Nanobody design against Myb/SANT-like DNA-binding domain-containing protein 3

The starting design is a 120-residue nanobody (VHH) that lies along a helix of Myb/SANT-like DNA-binding domain-containing protein 3 from Pleocyemata. All structures here are computed, and each statement about binding is a prediction from a modeled interface rather than a measurement.

Target, possibly a single domain of the protein: MAEYGEGAEGRRKWFIPYEKKVLTALIEQHKDVVECKKRDGASNREKEKVWEVIAAQFSAHPSTQARTSRELRRCWENMKARAKKALDR

Starting design, numbered sequentially along the chain: EVQLVESGGGLVQAGGSLRLSCAASGFLVSSNTMTWYRQAPGKEREWVAAITTDGSTYYADSVKGRFTISRDNSKNTVYLQMNSLKPEDTAVYYCNVLLELPNGDKATYWGQGTQVTVSS

Backbone model:
Amino acid sequence: MAEYGEGAEGRRKWFIPYEKKVLTALIEQHKDVVECKKRDGASNREKEKVWEVIAAQFSAHPSTQARTSRELRRCWENMKARAKKALDR
Amino acid sequence: EVQLVESGGGLVQAGGSLRLSCAASGFLVSSNTMTWYRQAPGKEREWVAAITTDGSTYYADSVKGRFTISRDNSKNTVYLQMNSLKPEDTAVYYCNVLLELPNGDKATYWGQGTQVTVSS
């Protein structure tokens, strides 16, 4: 049954532009934690929990595919890396 | 069967208080991030508050200091205590959960909502 998460289900592998816009807006709402430069255990645990909140918010958005916090963090890291390459040219 | 049932909404004057409940079945509120959303007529659904598995709480700026999310694990219920209510808080309030399905994928579930009306 492709509908509930097997084989040829309609789950997209990559993010569409609308989803990246949604993710960017959510990160902006939580930027004090997401972009905190502290590396201690308490700060890292808070980042993990905020990413869980971001994943819940993202997955609750209309027209988005439900995604885990890990998927969203990776998407964000990739977006930052692409923006950095554009600046270095 | 996953089910979320909101209750506790009603009509209240500005400055008043209400406590909303979200009774959950089919999963444990203690093991999942639980969220409250609201939707006013003609507006997009707006995130209000979240409580994570370790009990940490997060709020939209528009409600900080006035609303408190909490849970009672023994009753498998999440609450939204709303104080100092304003007409701008008028909306249908929904609870929501992101669950892991048996295959490891995630899906979201919504309750049917409870109306909160704040008169000036």

In CDR2, Thr52, Thr53 and Asp54 gather around the target's Lys49, while Ala50 meets its Val53 and Tyr58 covers its Val50 and Val53. From the framework, Trp47 rests on target Val53 and Gln57, and Tyr37 and Trp110 on target Ala60. In CDR3, Leu98 lies over target Ala55, Ala56 and Ser59, Thr108 also meets Ser59, and Lys106 reaches Thr68 in the target loop beyond the helix.

The first variant, T53Y, replaces a CDR2 threonine that hydrogen-bonds to the target's Lys49. Predicted binding is about the same, and the starting design stays. The tyrosine only grazes Lys49, but the binder's Asp54 and Ser56 form a salt bridge and a hydrogen bond with that lysine, and Tyr58 bonds to target Glu46. These gains may offset the lost bond.

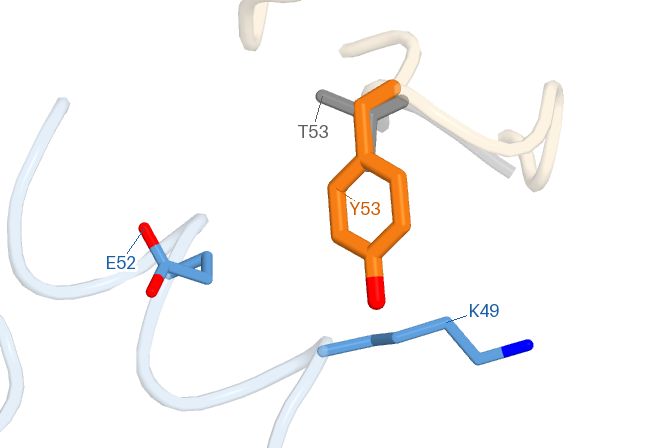
T53Y beside target Lys49 and Glu52, with the old side chain in gray, the new one in orange and target residues in blue. Dashes in these pictures mark polar contacts in a single prediction; the text follows the consensus of the predictions, so the two can differ.

T52L changes the neighboring threonine, which rests against the target's Lys49. The variant is a better predicted binder and becomes the best design so far. Leu52 keeps that contact, the binder's Asp54 and Ser56 now bond to Lys49, and Tyr58 bonds to target Glu46, while Thr53 loses its hydrogen bond. The same polar gains brought no benefit with T53Y, so the likelier cause is leucine's hydrophobic fit against the lysine's carbon chain.

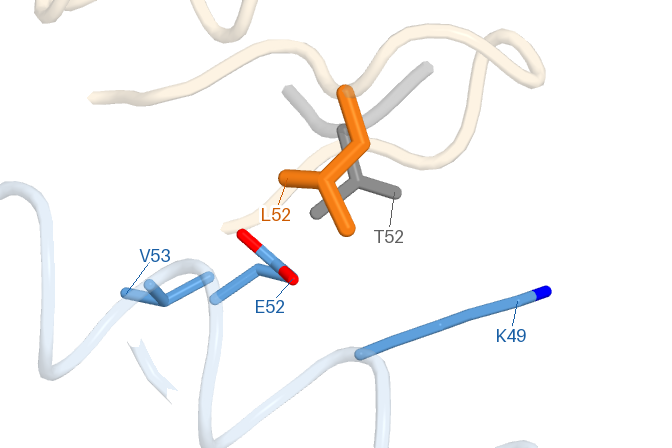
T52L with target Lys49, Glu52 and Val53.

S56E/L98S alters a CDR2 serine bonded to the target's Lys49 and a CDR3 leucine covering its Ala55, Ala56 and Ser59. The predicted effect is strongly negative, and the pair is dropped. The model finds no reliable pose. Serine may leave the alanines uncovered, or glutamate may be too long for its site, but the two effects cannot be separated.

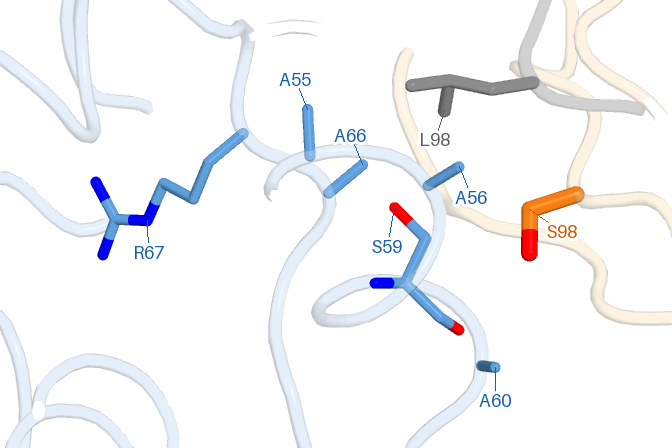
The L98S substitution with target Ala55, Ala56, Ser59, Ala60, Ala66 and Arg67.

L52V/S56T changes the leucine leaning on the target's Lys49 and the serine bonded to it. Neither a gain nor a loss is expected, so the best design so far stands. Both new residues lie against the lysine and Thr56 keeps the hydrogen bond, which suggests that this pair does much the same job as the old one.

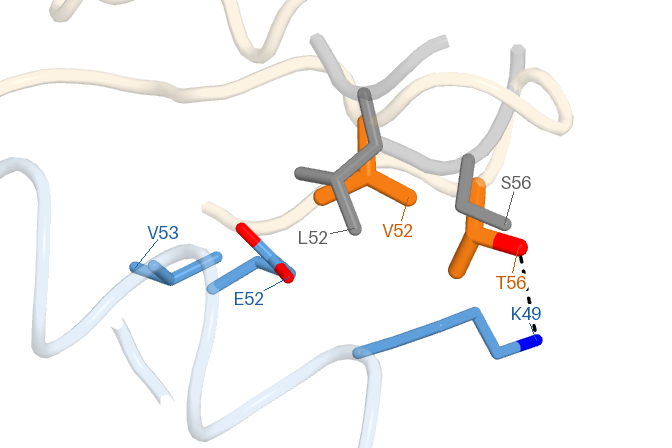
L52V/S56T with target Lys49, Glu52 and Val53.

Y58Q replaces the CDR2 tyrosine that bonds to the target's Glu46 and lies across its Lys49, Val50 and Val53. This variant is predicted to bind far worse and is set aside. It has no dependable placement on the target. Glutamine can form hydrogen bonds, but probably cannot stand in for a broad ring over the valines.

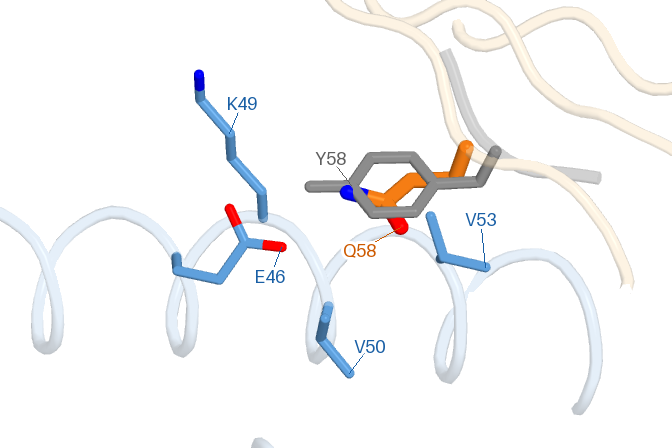
Y58Q with target Glu46, Lys49, Val50 and Val53.

D54E/T108S lengthens the CDR2 acid paired with the target's Lys49 and trims the CDR3 threonine on its Ser59. The predicted effect is neutral, and neither is kept. Glu54 preserves the salt bridge, while Ser108 only brushes target Ser59 and Ala60. The charge at position 54 may matter more than its reach.

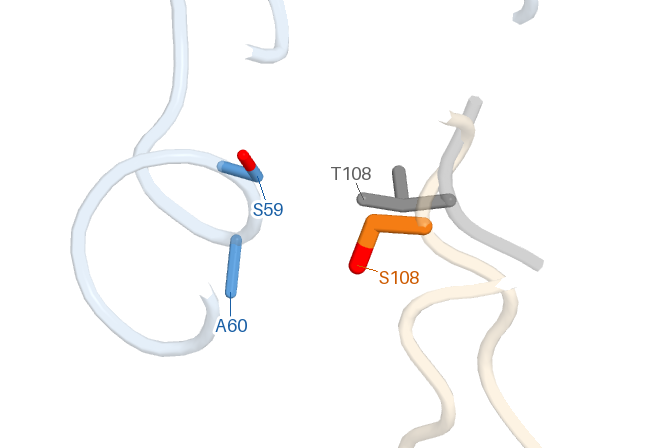
The T108S substitution with target Ser59 and Ala60.

T53S/E100R changes a CDR2 and a CDR3 residue, neither in steady contact with the target. The pair is expected to help, and both substitutions are carried forward. The new residues also make no lasting contact, although the binder's Leu52 now reaches target Glu52. That contact also appeared with D54E/T108S without benefit, so the contacts do not explain the gain, and neither substitution can be credited alone.

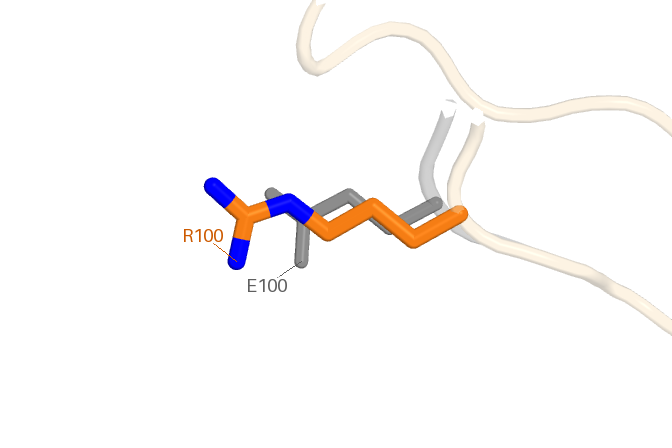
The E100R substitution, with no target residue close enough to be drawn.

K106I/T108H replaces the CDR3 lysine on the target's Thr68 and the threonine on its Ser59. The result is a much poorer predicted binder and is discarded. Ile106 spreads over target Ala66, Arg67 and Thr68, and His108 bonds to the backbone of target Ser59 and Glu3. However, the binder's Leu98 leaves target Ala55 and Ala56, and Leu52 leaves target Glu52. The new contacts may come at the cost of a close fit to the helix.

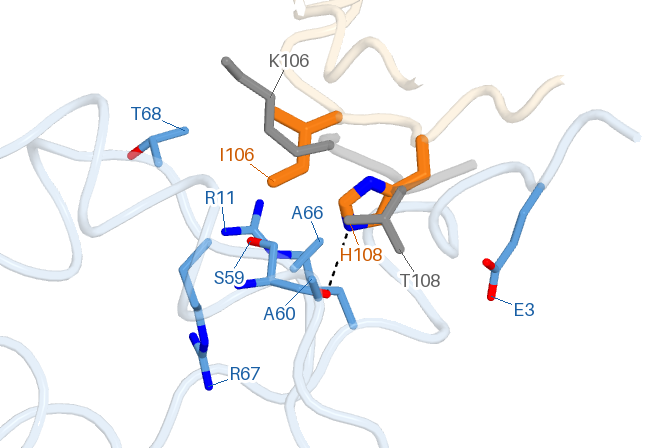
K106I/T108H with target Glu3, Arg11, Ser59, Ala60, Ala66, Arg67 and Thr68.

K106R changes only the lysine that touches the target's Thr68. This variant is predicted to bind far better and is now the best design so far. Arg106 lies along target Ala66, Arg67 and Thr68, and its backbone hydrogen-bonds to target Arg11. Arginine's long chain and flat, charged tip probably suit this partly polar loop and help position CDR3.

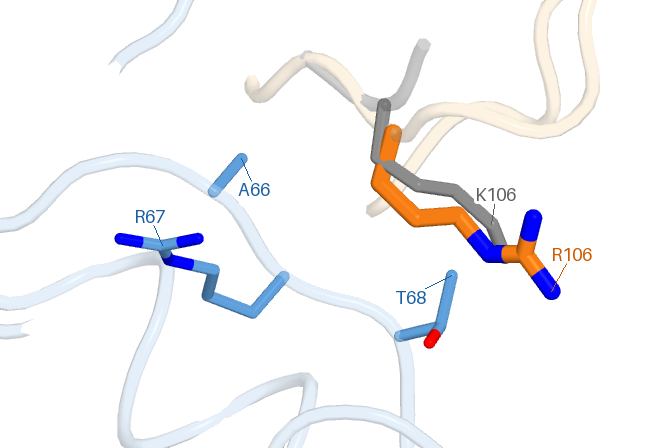
K106R with target Ala66, Arg67 and Thr68.

R106I puts isoleucine in place of that arginine, with its contacts to the target's Arg11 and Ala66 to Thr68. The substitution is expected to hurt greatly, so arginine stays. No trustworthy pose emerges. Together with K106I/T108H, this suggests that a short, branched, nonpolar side chain is a poor match here.

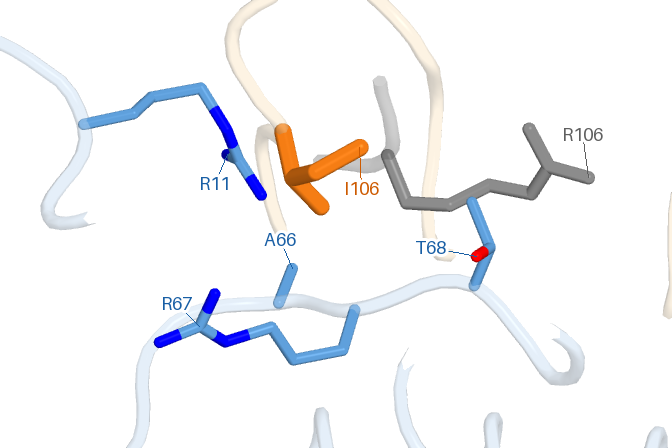
R106I laid onto the earlier design's pose, with target Arg11, Ala66, Arg67 and Thr68.

L52Q swaps the leucine resting on the target's Lys49 and Glu52 for a polar residue of similar size. It makes a far poorer predicted binder and is not kept. The model cannot settle on how it docks. Although both target residues are charged, the binder presumably meets their carbon stems, which would favor leucine or valine over an amide.

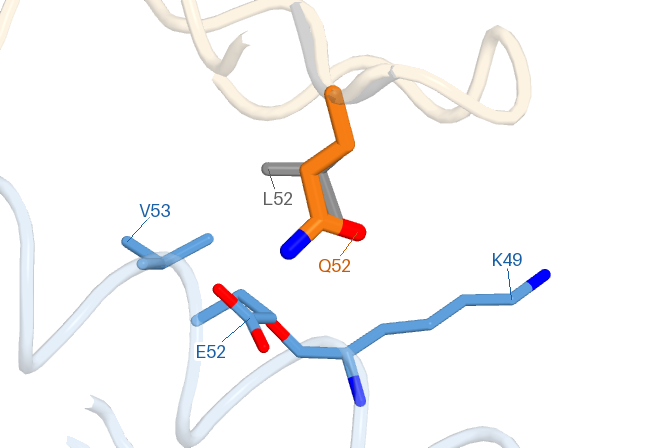
L52Q laid onto the earlier design's pose, with target Lys49, Glu52 and Val53.

R106W places a large aromatic residue where arginine meets the target's Arg11 and Ala66 to Thr68. The predicted effect is sharply negative, and the design is unchanged. The binder shifts, Trp106 holds only target Thr68, and the binder's Leu52 and Leu98 lose contacts on the helix. Bulk and flatness apparently cannot replace arginine's flexibility and charge.

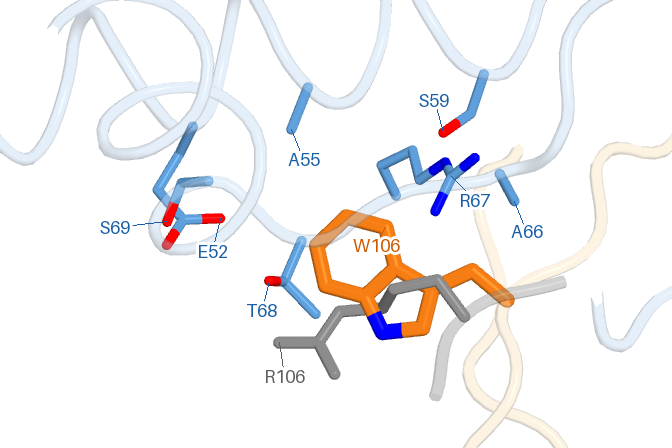
R106W with target Glu52, Ala55, Ser59 and Ala66 to Ser69.

Y58L substitutes the tyrosine that bonds to the target's Glu46 and covers its Lys49, Val50 and Val53. The variant is predicted to bind much worse, and tyrosine is retained. Leucine still covers the valines but misses Glu46 and Lys49, and the binder's Asp54 loses its salt bridge. Hydrophobic contact alone seems insufficient at this position.

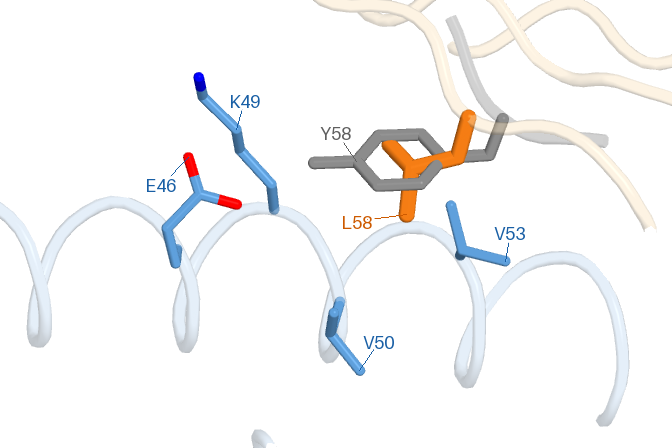
Y58L with target Glu46, Lys49, Val50 and Val53.

G104I adds a side chain to a CDR3 glycine that only skims the target's Thr68. This is expected to hurt considerably and is left out. Ile104 finds no steady partner, the binder's Asp105 loses its salt bridge with target Arg11, and Arg106 slips off target Arg67. Glycine probably permits a turn that aims these neighbors at the target.

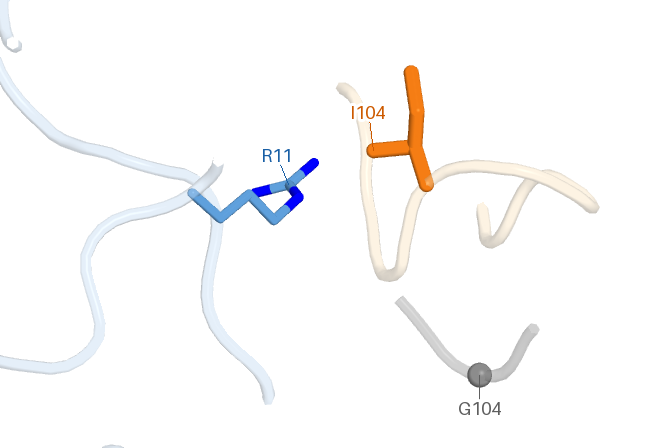
G104I with target Arg11, the old binder laid onto the new pose.

Y58R puts a positive charge where tyrosine bonds to the target's Glu46 and spans its Lys49, Val50 and Val53. The predicted effect is heavily negative, and the variant is dropped. Arg58 touches only Val50 and forms no salt bridge with Glu46, while the binder's Ser56 loses its bond to Lys49. All three replacements point to a need for tyrosine's ring and hydroxyl together.

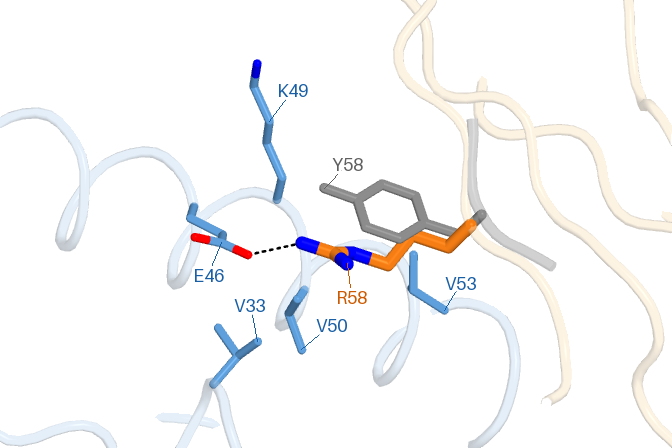
Y58R with target Val33, Glu46, Lys49, Val50 and Val53.

N103G removes a CDR3 side chain that has no regular contact with the target. Predicted binding hardly changes, and asparagine stays. Glycine makes no steady contact either, consistent with a position outside the interface.

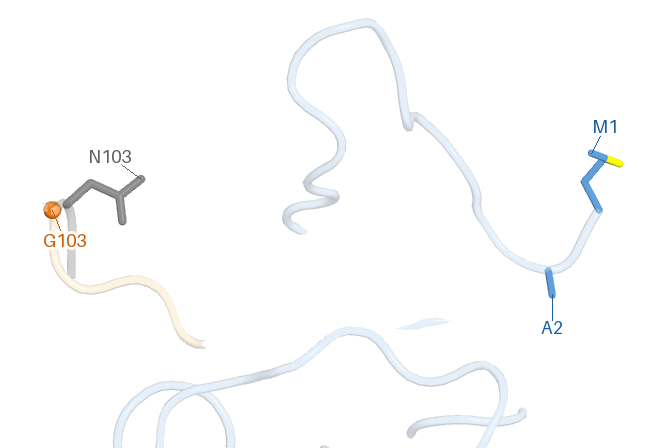
N103G with target Met1 and Ala2.

T33V replaces a CDR1 threonine in faint contact with the target's Glu52 and Ala56. The variant is predicted to bind about as well and is not adopted. Valine settles against Ala56, but this small hydrophobic contact seems to add little.

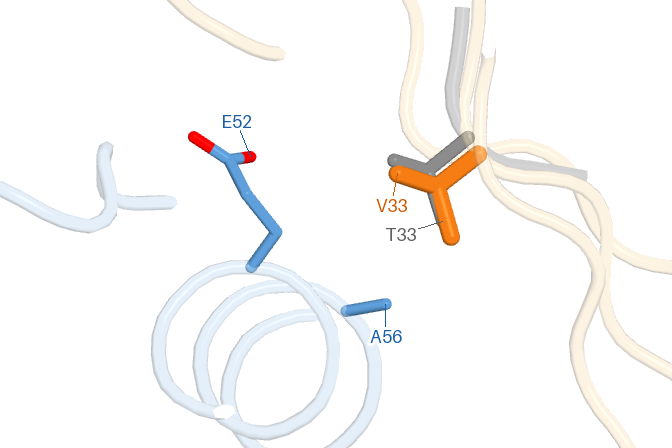
T33V with target Glu52 and Ala56.

P102R/N103D changes two CDR3 residues that lack steady target contacts. No appreciable effect is predicted, so the best design so far remains. The binder's Arg102 and Arg100 meet target Tyr4 and bond to Gly5 through the backbone, while Asp103 grazes target Gly7 and Ala8. This N-terminal stretch is probably flexible, which could make contacts with it worth little.

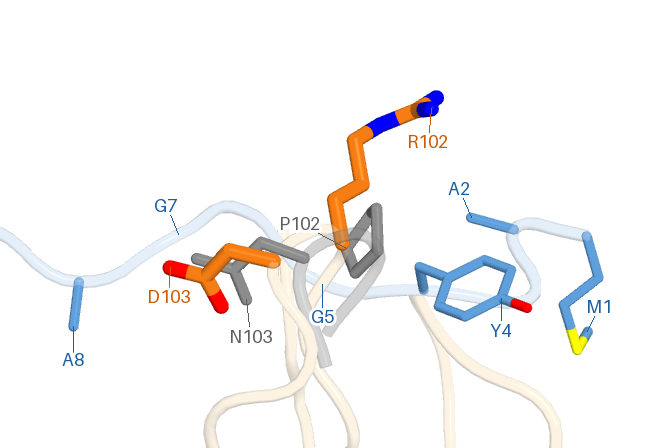
P102R/N103D with target Met1, Ala2, Tyr4, Gly5, Gly7 and Ala8.

The best design overall carries T52L/T53S/E100R/K106R. It is predicted to bind far better than the start, and its interface is modeled with confidence.

Final design: EVQLVESGGGLVQAGGSLRLSCAASGFLVSSNTMTWYRQAPGKEREWVAAILSDGSTYYADSVKGRFTISRDNSKNTVYLQMNSLKPEDTAVYYCNVLLRLPNGDRATYWGQGTQVTVSS

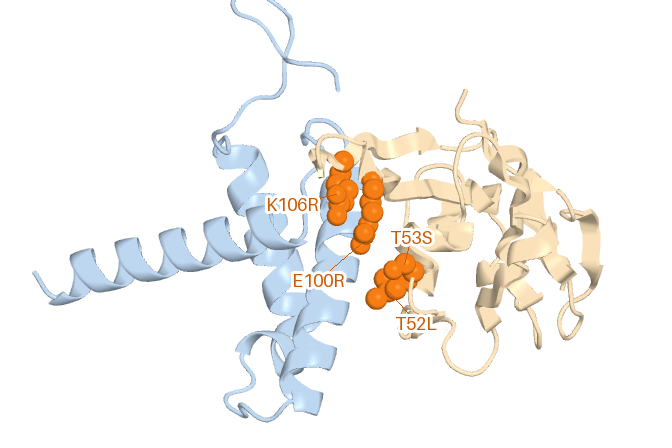
The whole final complex, with the target in pale blue, the binder in pale orange and side chains that differ from the start as orange spheres.

Along the target's helix, the predictions favor a hydrophobic side chain at binder position 52 against Lys49, with an acid at 54 and a small hydroxyl residue at 56 to engage the lysine's charge. They favor tyrosine at 58, covering the target's valines and bonding to its Glu46. The binder's Leu98 covers target Ala55 and Ala56, though it was never changed alone, and framework residues Tyr37, Trp47 and Trp110 complete this face without having been varied.

At the target's Ala66 to Thr68 loop, the predictions favor arginine at binder position 106, preceded by Gly104 and by Asp105 paired with target Arg11. Ser53 and Arg100 are favored as a pair, for reasons the contacts leave open. The substitutions to avoid are glutamine at 52, glutamine, leucine or arginine at 58, isoleucine at 104, and isoleucine or tryptophan at 106. Extra contacts with the target's N-terminus bring no predicted gain in these variants.